Designing a Minibinder Against the Gas Vesicle Synthesis Protein GvpL/GvpF

The target is the gas vesicle synthesis protein GvpL/GvpF from Halovivax.

Target sequence: MSRPYAYGVVDVEETIELSVDGVGDGDTVYPIADRSIAALASDIESAEPERSDENVRRHDEVLRAVMTADGGRTVVPMRYGMVFRDEETLKNVLSGARDAFEDALRTVEGAEELGVSVVTPPSGSVDEAAITATVEDELEPLAREVVNNRLFSDRLVCNRSFLVDRDDRDAFDEAVGRLEERHDGAIVRYTGPYAPYSFVDVKIGAQQ

Starting binder sequence: MEDNLTDEEIRNLALIFYYAFMKYEEAREKGSYQWPRYAYEFYELEKLLKKIFKKSPELRKKFKEFLEELMQ

All structures and effects on binding described here come from computation and have not been tested by experiment.

The first design carries Y40→F, in the binder's second helix, where the tyrosine hydrogen-bonds to target R64 and lies against both R64 and Y194. The mutation doesn't move predicted binding. Phenylalanine keeps the packing without the hydrogen bond, so the hydroxyl appears dispensable. The starting sequence remains the parent, the best design so far.

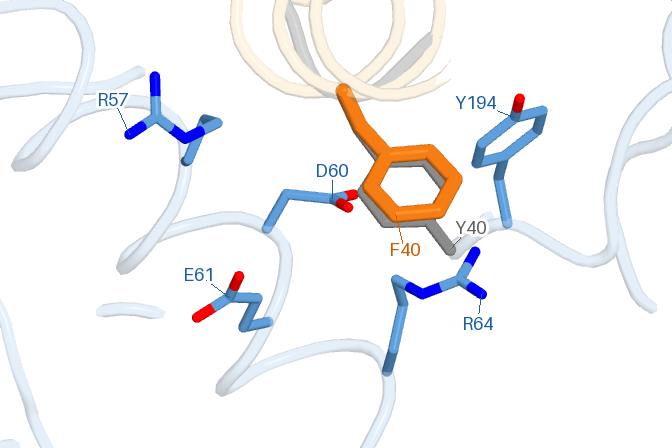
Y40→F near target R64 and Y194, with the old side chain gray, the new one orange and target residues blue. Only one of the repeated predictions is pictured each time, with dashes for its possible hydrogen bonds; only those that persist from model to model count as bonds in the text.

E8→T replaces a glutamate in the first helix that only grazes target S123. Predicted binding is on a par with the parent's. Threonine makes no lasting contact, suggesting that this peripheral position contributes little, and the mutation is not kept.

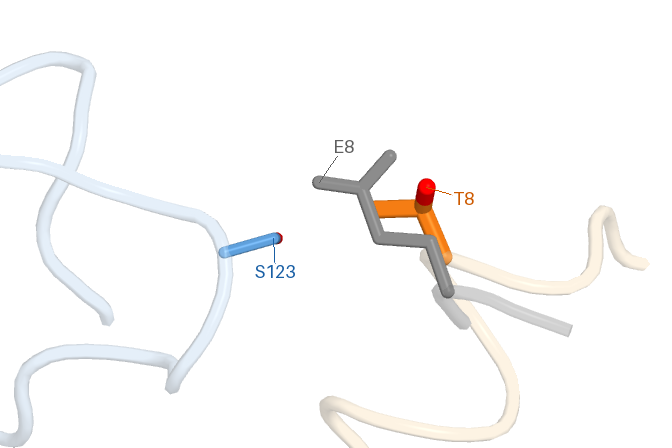
E8→T beside target S123.

The next design combines E26→L and R37→Y. E26, in the first helix, forms a salt bridge with target R150 and touches F152. R37, in the second, pairs with target E113, hydrogen-bonds to S161 and rests against Y194 and Y197. Introducing both mutations lowers predicted binding. The replacements still pack against the target, but those polar bonds are gone. That loss is a plausible cost, though it cannot be assigned to either mutation.

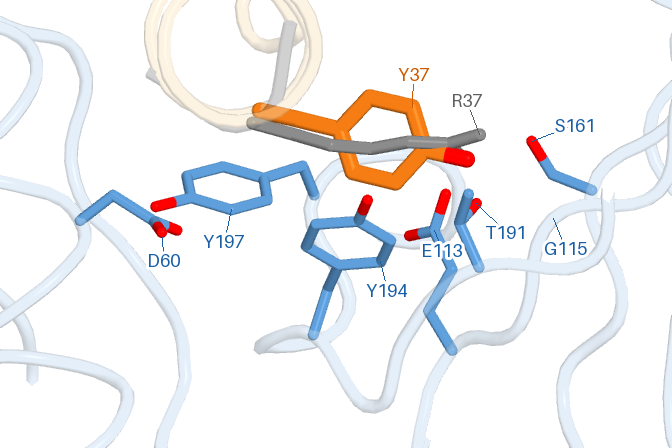
R37→Y among target E113, S161, Y194 and Y197.

I16→S changes a first-helix residue that lies against target strand residues I187 and R189. This binder is expected to hold the target less well than the parent. Serine scarcely reaches I187 and is probably too small and polar to cover the surface that isoleucine buries.

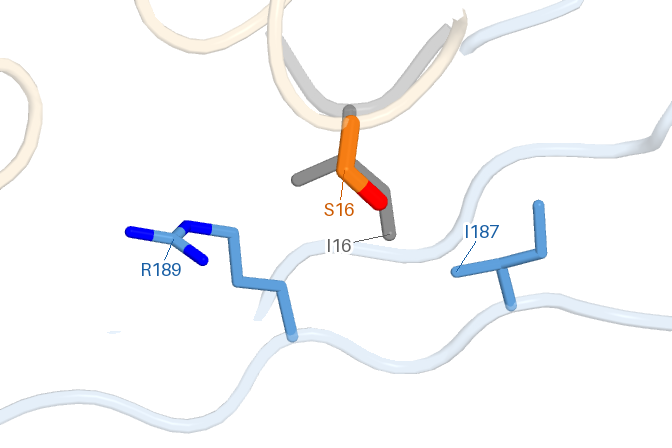
I16→S beside target I187 and R189.

Y40→T removes the ring that contacts target R64 and Y194. Predicted affinity improves. Threonine hydrogen-bonds to target D60, and binder E44 gains a salt bridge with R64. Since phenylalanine made no difference, the benefit may come from a short polar side chain that suits D60 and leaves R64 accessible. This design becomes the parent.

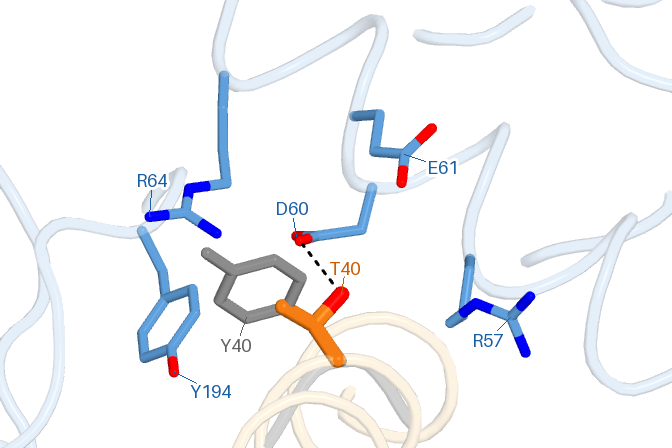
Y40→T near target D60, R64 and Y194.

Y33→V and P36→S come together. Y33, in the loop between the helices, rests on target M78, R79 and V200, while P36, early in the second helix, nestles among target V56, H59, D60 and Y197. The pair greatly impairs predicted binding. Valine touches only R79 and Y197; serine keeps proline's neighbors and hydrogen-bonds to the V56 backbone. Reduced loop packing or the loss of proline's rigidity could be responsible.

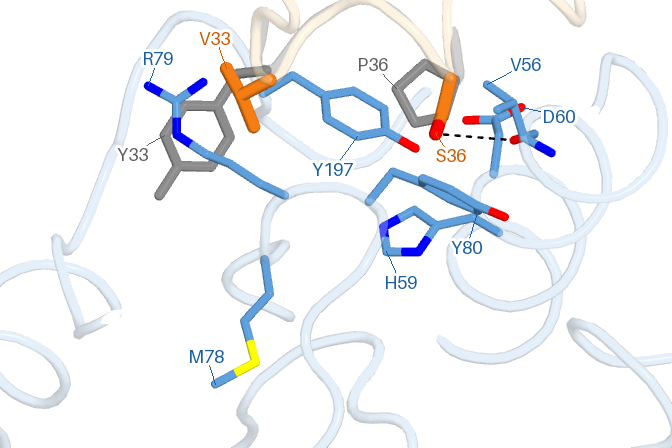
P36→S and Y33→V near target V56, H59, D60, M78, R79 and Y197.

R28→W alters a first-helix position linked to target R51 by a backbone hydrogen bond. The predicted result is a loss relative to the parent. The bond survives with tryptophan, so the contacts do not explain the decline.

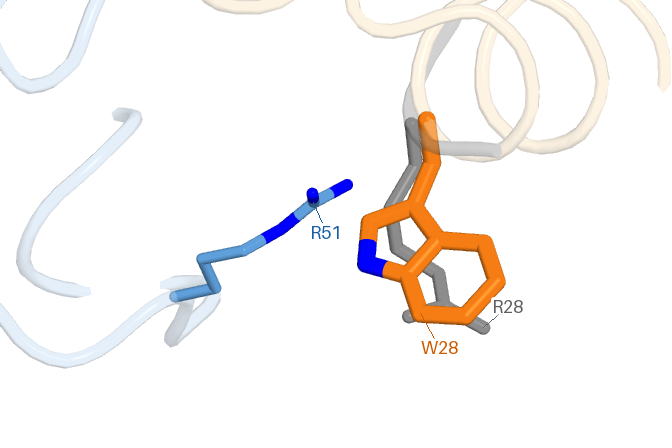
R28→W beside target R51.

Y19→K replaces a first-helix tyrosine that fits among target V119, F152, S153, R155 and L156 and hydrogen-bonds to S153. Introducing lysine sharply lowers predicted binding. It keeps the hydrogen bond but packs against only F152 and S153. A slender, charged chain is probably a poor substitute for a broad ring on this largely nonpolar patch.

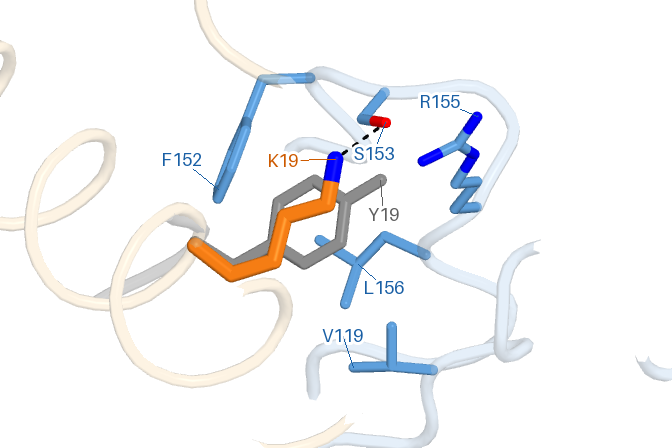
Y19→K among target V119, F152, S153, R155 and L156.

R37→K exchanges the arginine that engages target E113, S161, Y194 and Y197 for another basic residue. This binder is predicted to stick less well than the parent. Lysine keeps the same partners, so the contacts offer no clear cause. Arginine's flat guanidinium group may fit better between the polar groups and tyrosine rings.

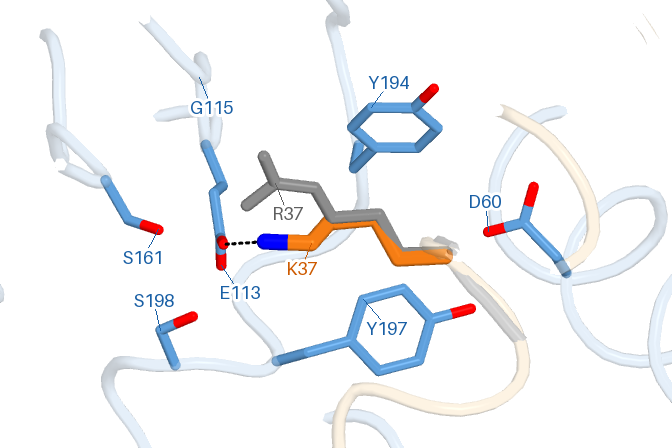
R37→K among target E113, S161, Y194 and Y197.

P36→E changes the proline enclosed by target V56, H59, D60 and Y197. Predicted affinity falls far below the parent's. The complex can no longer be modeled with confidence, so no new contacts can be described. A longer, acidic side chain might crowd the site and repel D60.

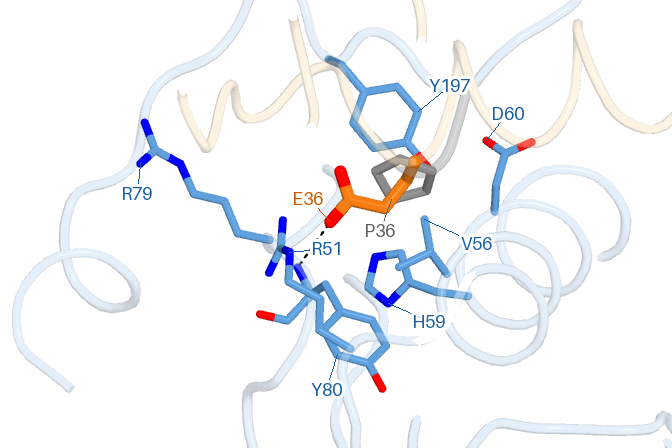
P36→E near target V56, H59, D60 and Y197.

Y33→L replaces the loop tyrosine lying over target M78, R79 and V200. It makes no appreciable difference to predicted binding. Leucine retains M78 and R79 and trades V200 for Y197, so an aromatic ring seems unnecessary here. The parent still carries only Y40→T.

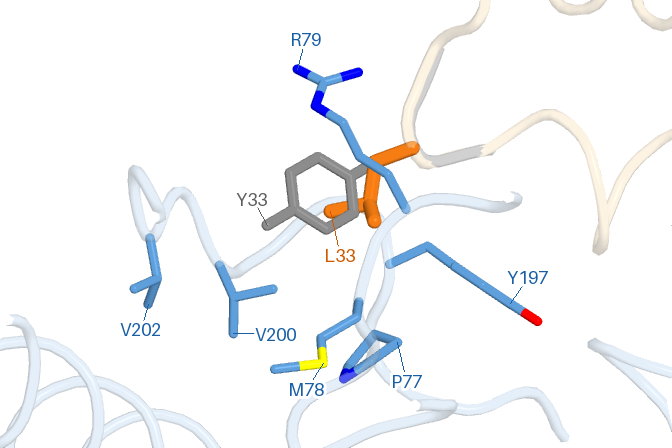
Y33→L near target M78, R79, Y197 and V200.

Q34→P affects the start of the second helix, where glutamine only brushes target Y197 and S198 in this parent. Computed binding shows a loss. Proline makes the same faint contacts, which leaves the result unexplained, although it may restrict the backbone where the loop enters the helix.

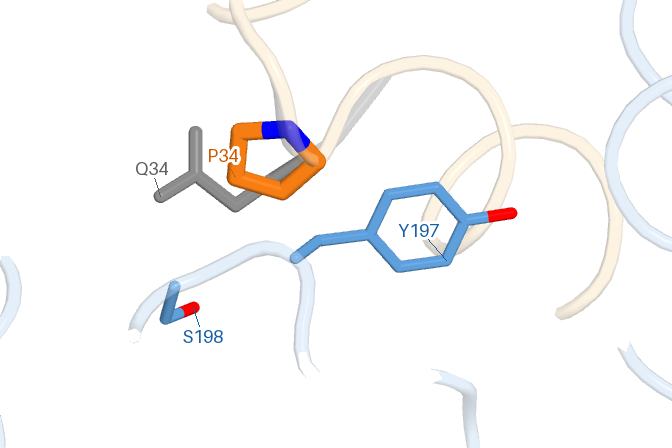
Q34→P beside target Y197 and S198.

E26→M and Y33→Q replace the glutamate that meets target R150 and F152 and the tyrosine that covers target M78, R79 and V200. Introducing them raises predicted binding. Methionine keeps the F152 contact without the salt bridge. Glutamine hydrogen-bonds to the target backbone at P77 and V200 and lies against Y197. Nonpolar packing at one site and backbone recognition at the other could both help, but neither mutation is tested alone. Both join Y40→T in the new parent.

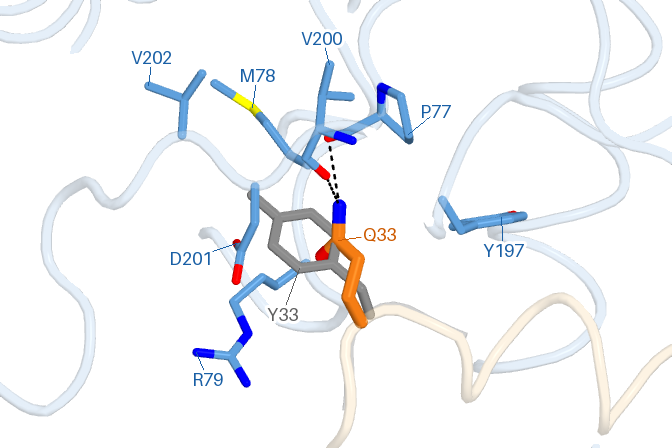
Y33→Q near target P77, Y197 and V200.

Y19→E is paired with A39→L. Y19 occupies the patch around target V119, F152 and L156 and bonds to S153, while A39, in the second helix, touches target V56. This binder is predicted to bind far worse than the parent. Glutamate retains only F152 and L156, and leucine extends to target D53 and R57. Losing the ring would fit the lysine result at position 19, but crowding by leucine may also contribute.

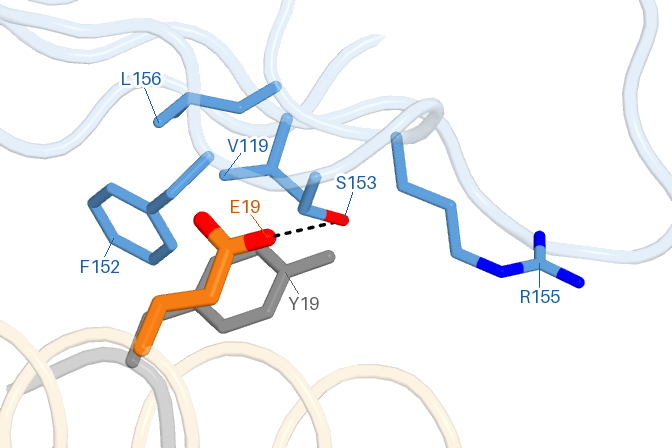
Y19→E among target V119, F152, S153, R155 and L156.

Another design joins K23→N with P36→R. K23, in the first helix, hydrogen-bonds to target S117 and N159 and touches F152; P36 sits against target V56, H59, D60 and Y197. Predicted affinity is greatly diminished. Asparagine loses S117, while arginine leaves D60 and bonds to H59 and the M78 backbone. Binder R28 and G31 also lose their backbone bonds to the target. Arginine may displace this region, though the two mutations' effects cannot be separated.

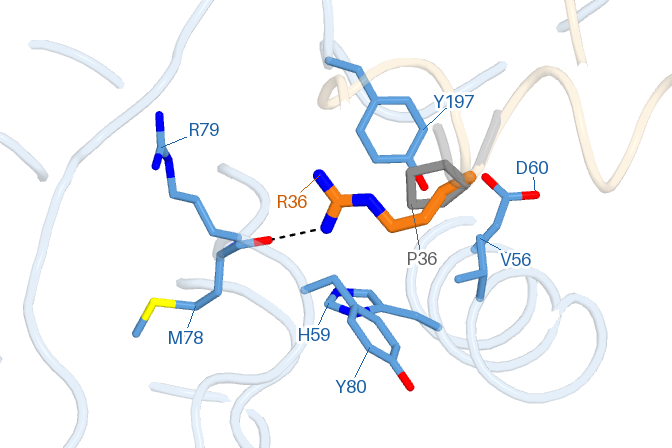
P36→R near target V56, H59, D60, M78 and Y197.

Q33→M and Q34→R replace neighboring glutamines. Q33 bonds to the target backbone at P77 and V200, and Q34 now bonds to target N149 and S198. Together they leave predicted binding about where it was. Methionine lies along target P77, M78 and R79, and arginine keeps the S198 bond. Packing may compensate for the lost hydrogen bonds. The parent is retained.

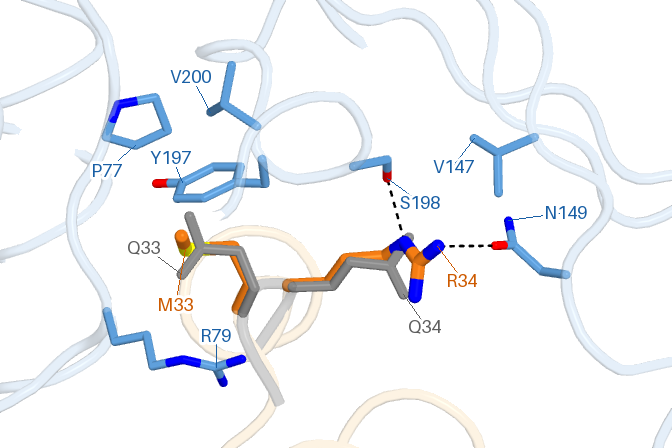
Q33→M and Q34→R near target P77, R79, N149 and S198.

K23→E reverses the charge of the residue that contacts target S117, N159 and F152. The predicted result is parity with the parent. Glutamate keeps only the N159 hydrogen bond, suggesting that neither the positive charge nor the other contacts are essential. The mutation is not carried forward.

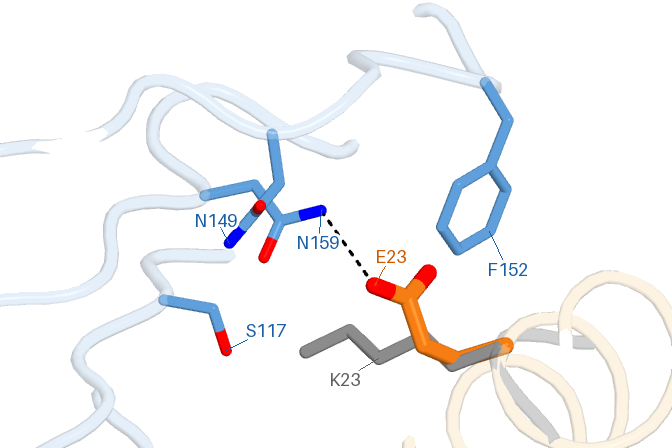
K23→E near target S117, F152 and N159.

The best design overall carries E26→M, Y33→Q and Y40→T. Its interface is modeled with confidence, and it is predicted to bind far better than the starting design.

Final binder sequence: MEDNLTDEEIRNLALIFYYAFMKYEMAREKGSQQWPRYATEFYELEKLLKKIFKKSPELRKKFKEFLEELMQ

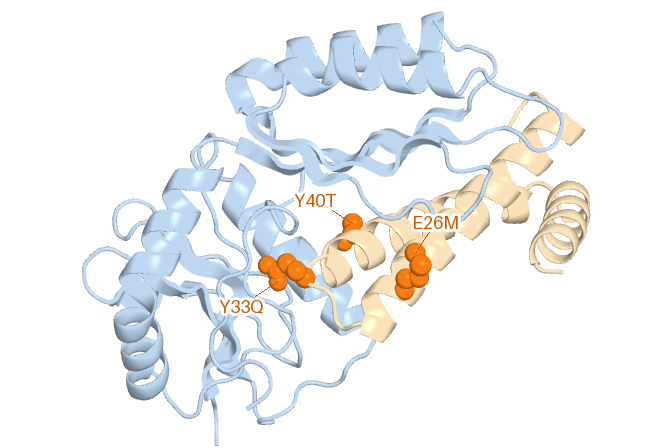
The final complex, with the target pale blue, the binder pale orange and the side chains that differ from the start as orange spheres.

Against this target, the predictions favor a first helix with a sizable hydrophobic residue at 16, over target I187 and R189, and tyrosine at 19, beside target F152 and L156. In the second helix they favor proline at 36, against target V56 and H59, and arginine at 37, facing target E113. At 40, the small, polar threonine is preferred to an aromatic ring near target D60 and R64. Methionine at 26 and glutamine at 33 are favored as a pair, although position 33 also accepts leucine, and positions 8 and 23 tolerate the single changes tried.

The predictions argue against serine at 16, a charged residue at 19, tryptophan at 28, proline at 34 and even the conservative lysine at 37. Replacing P36 looks especially risky, since every design that does so suffers a large predicted loss.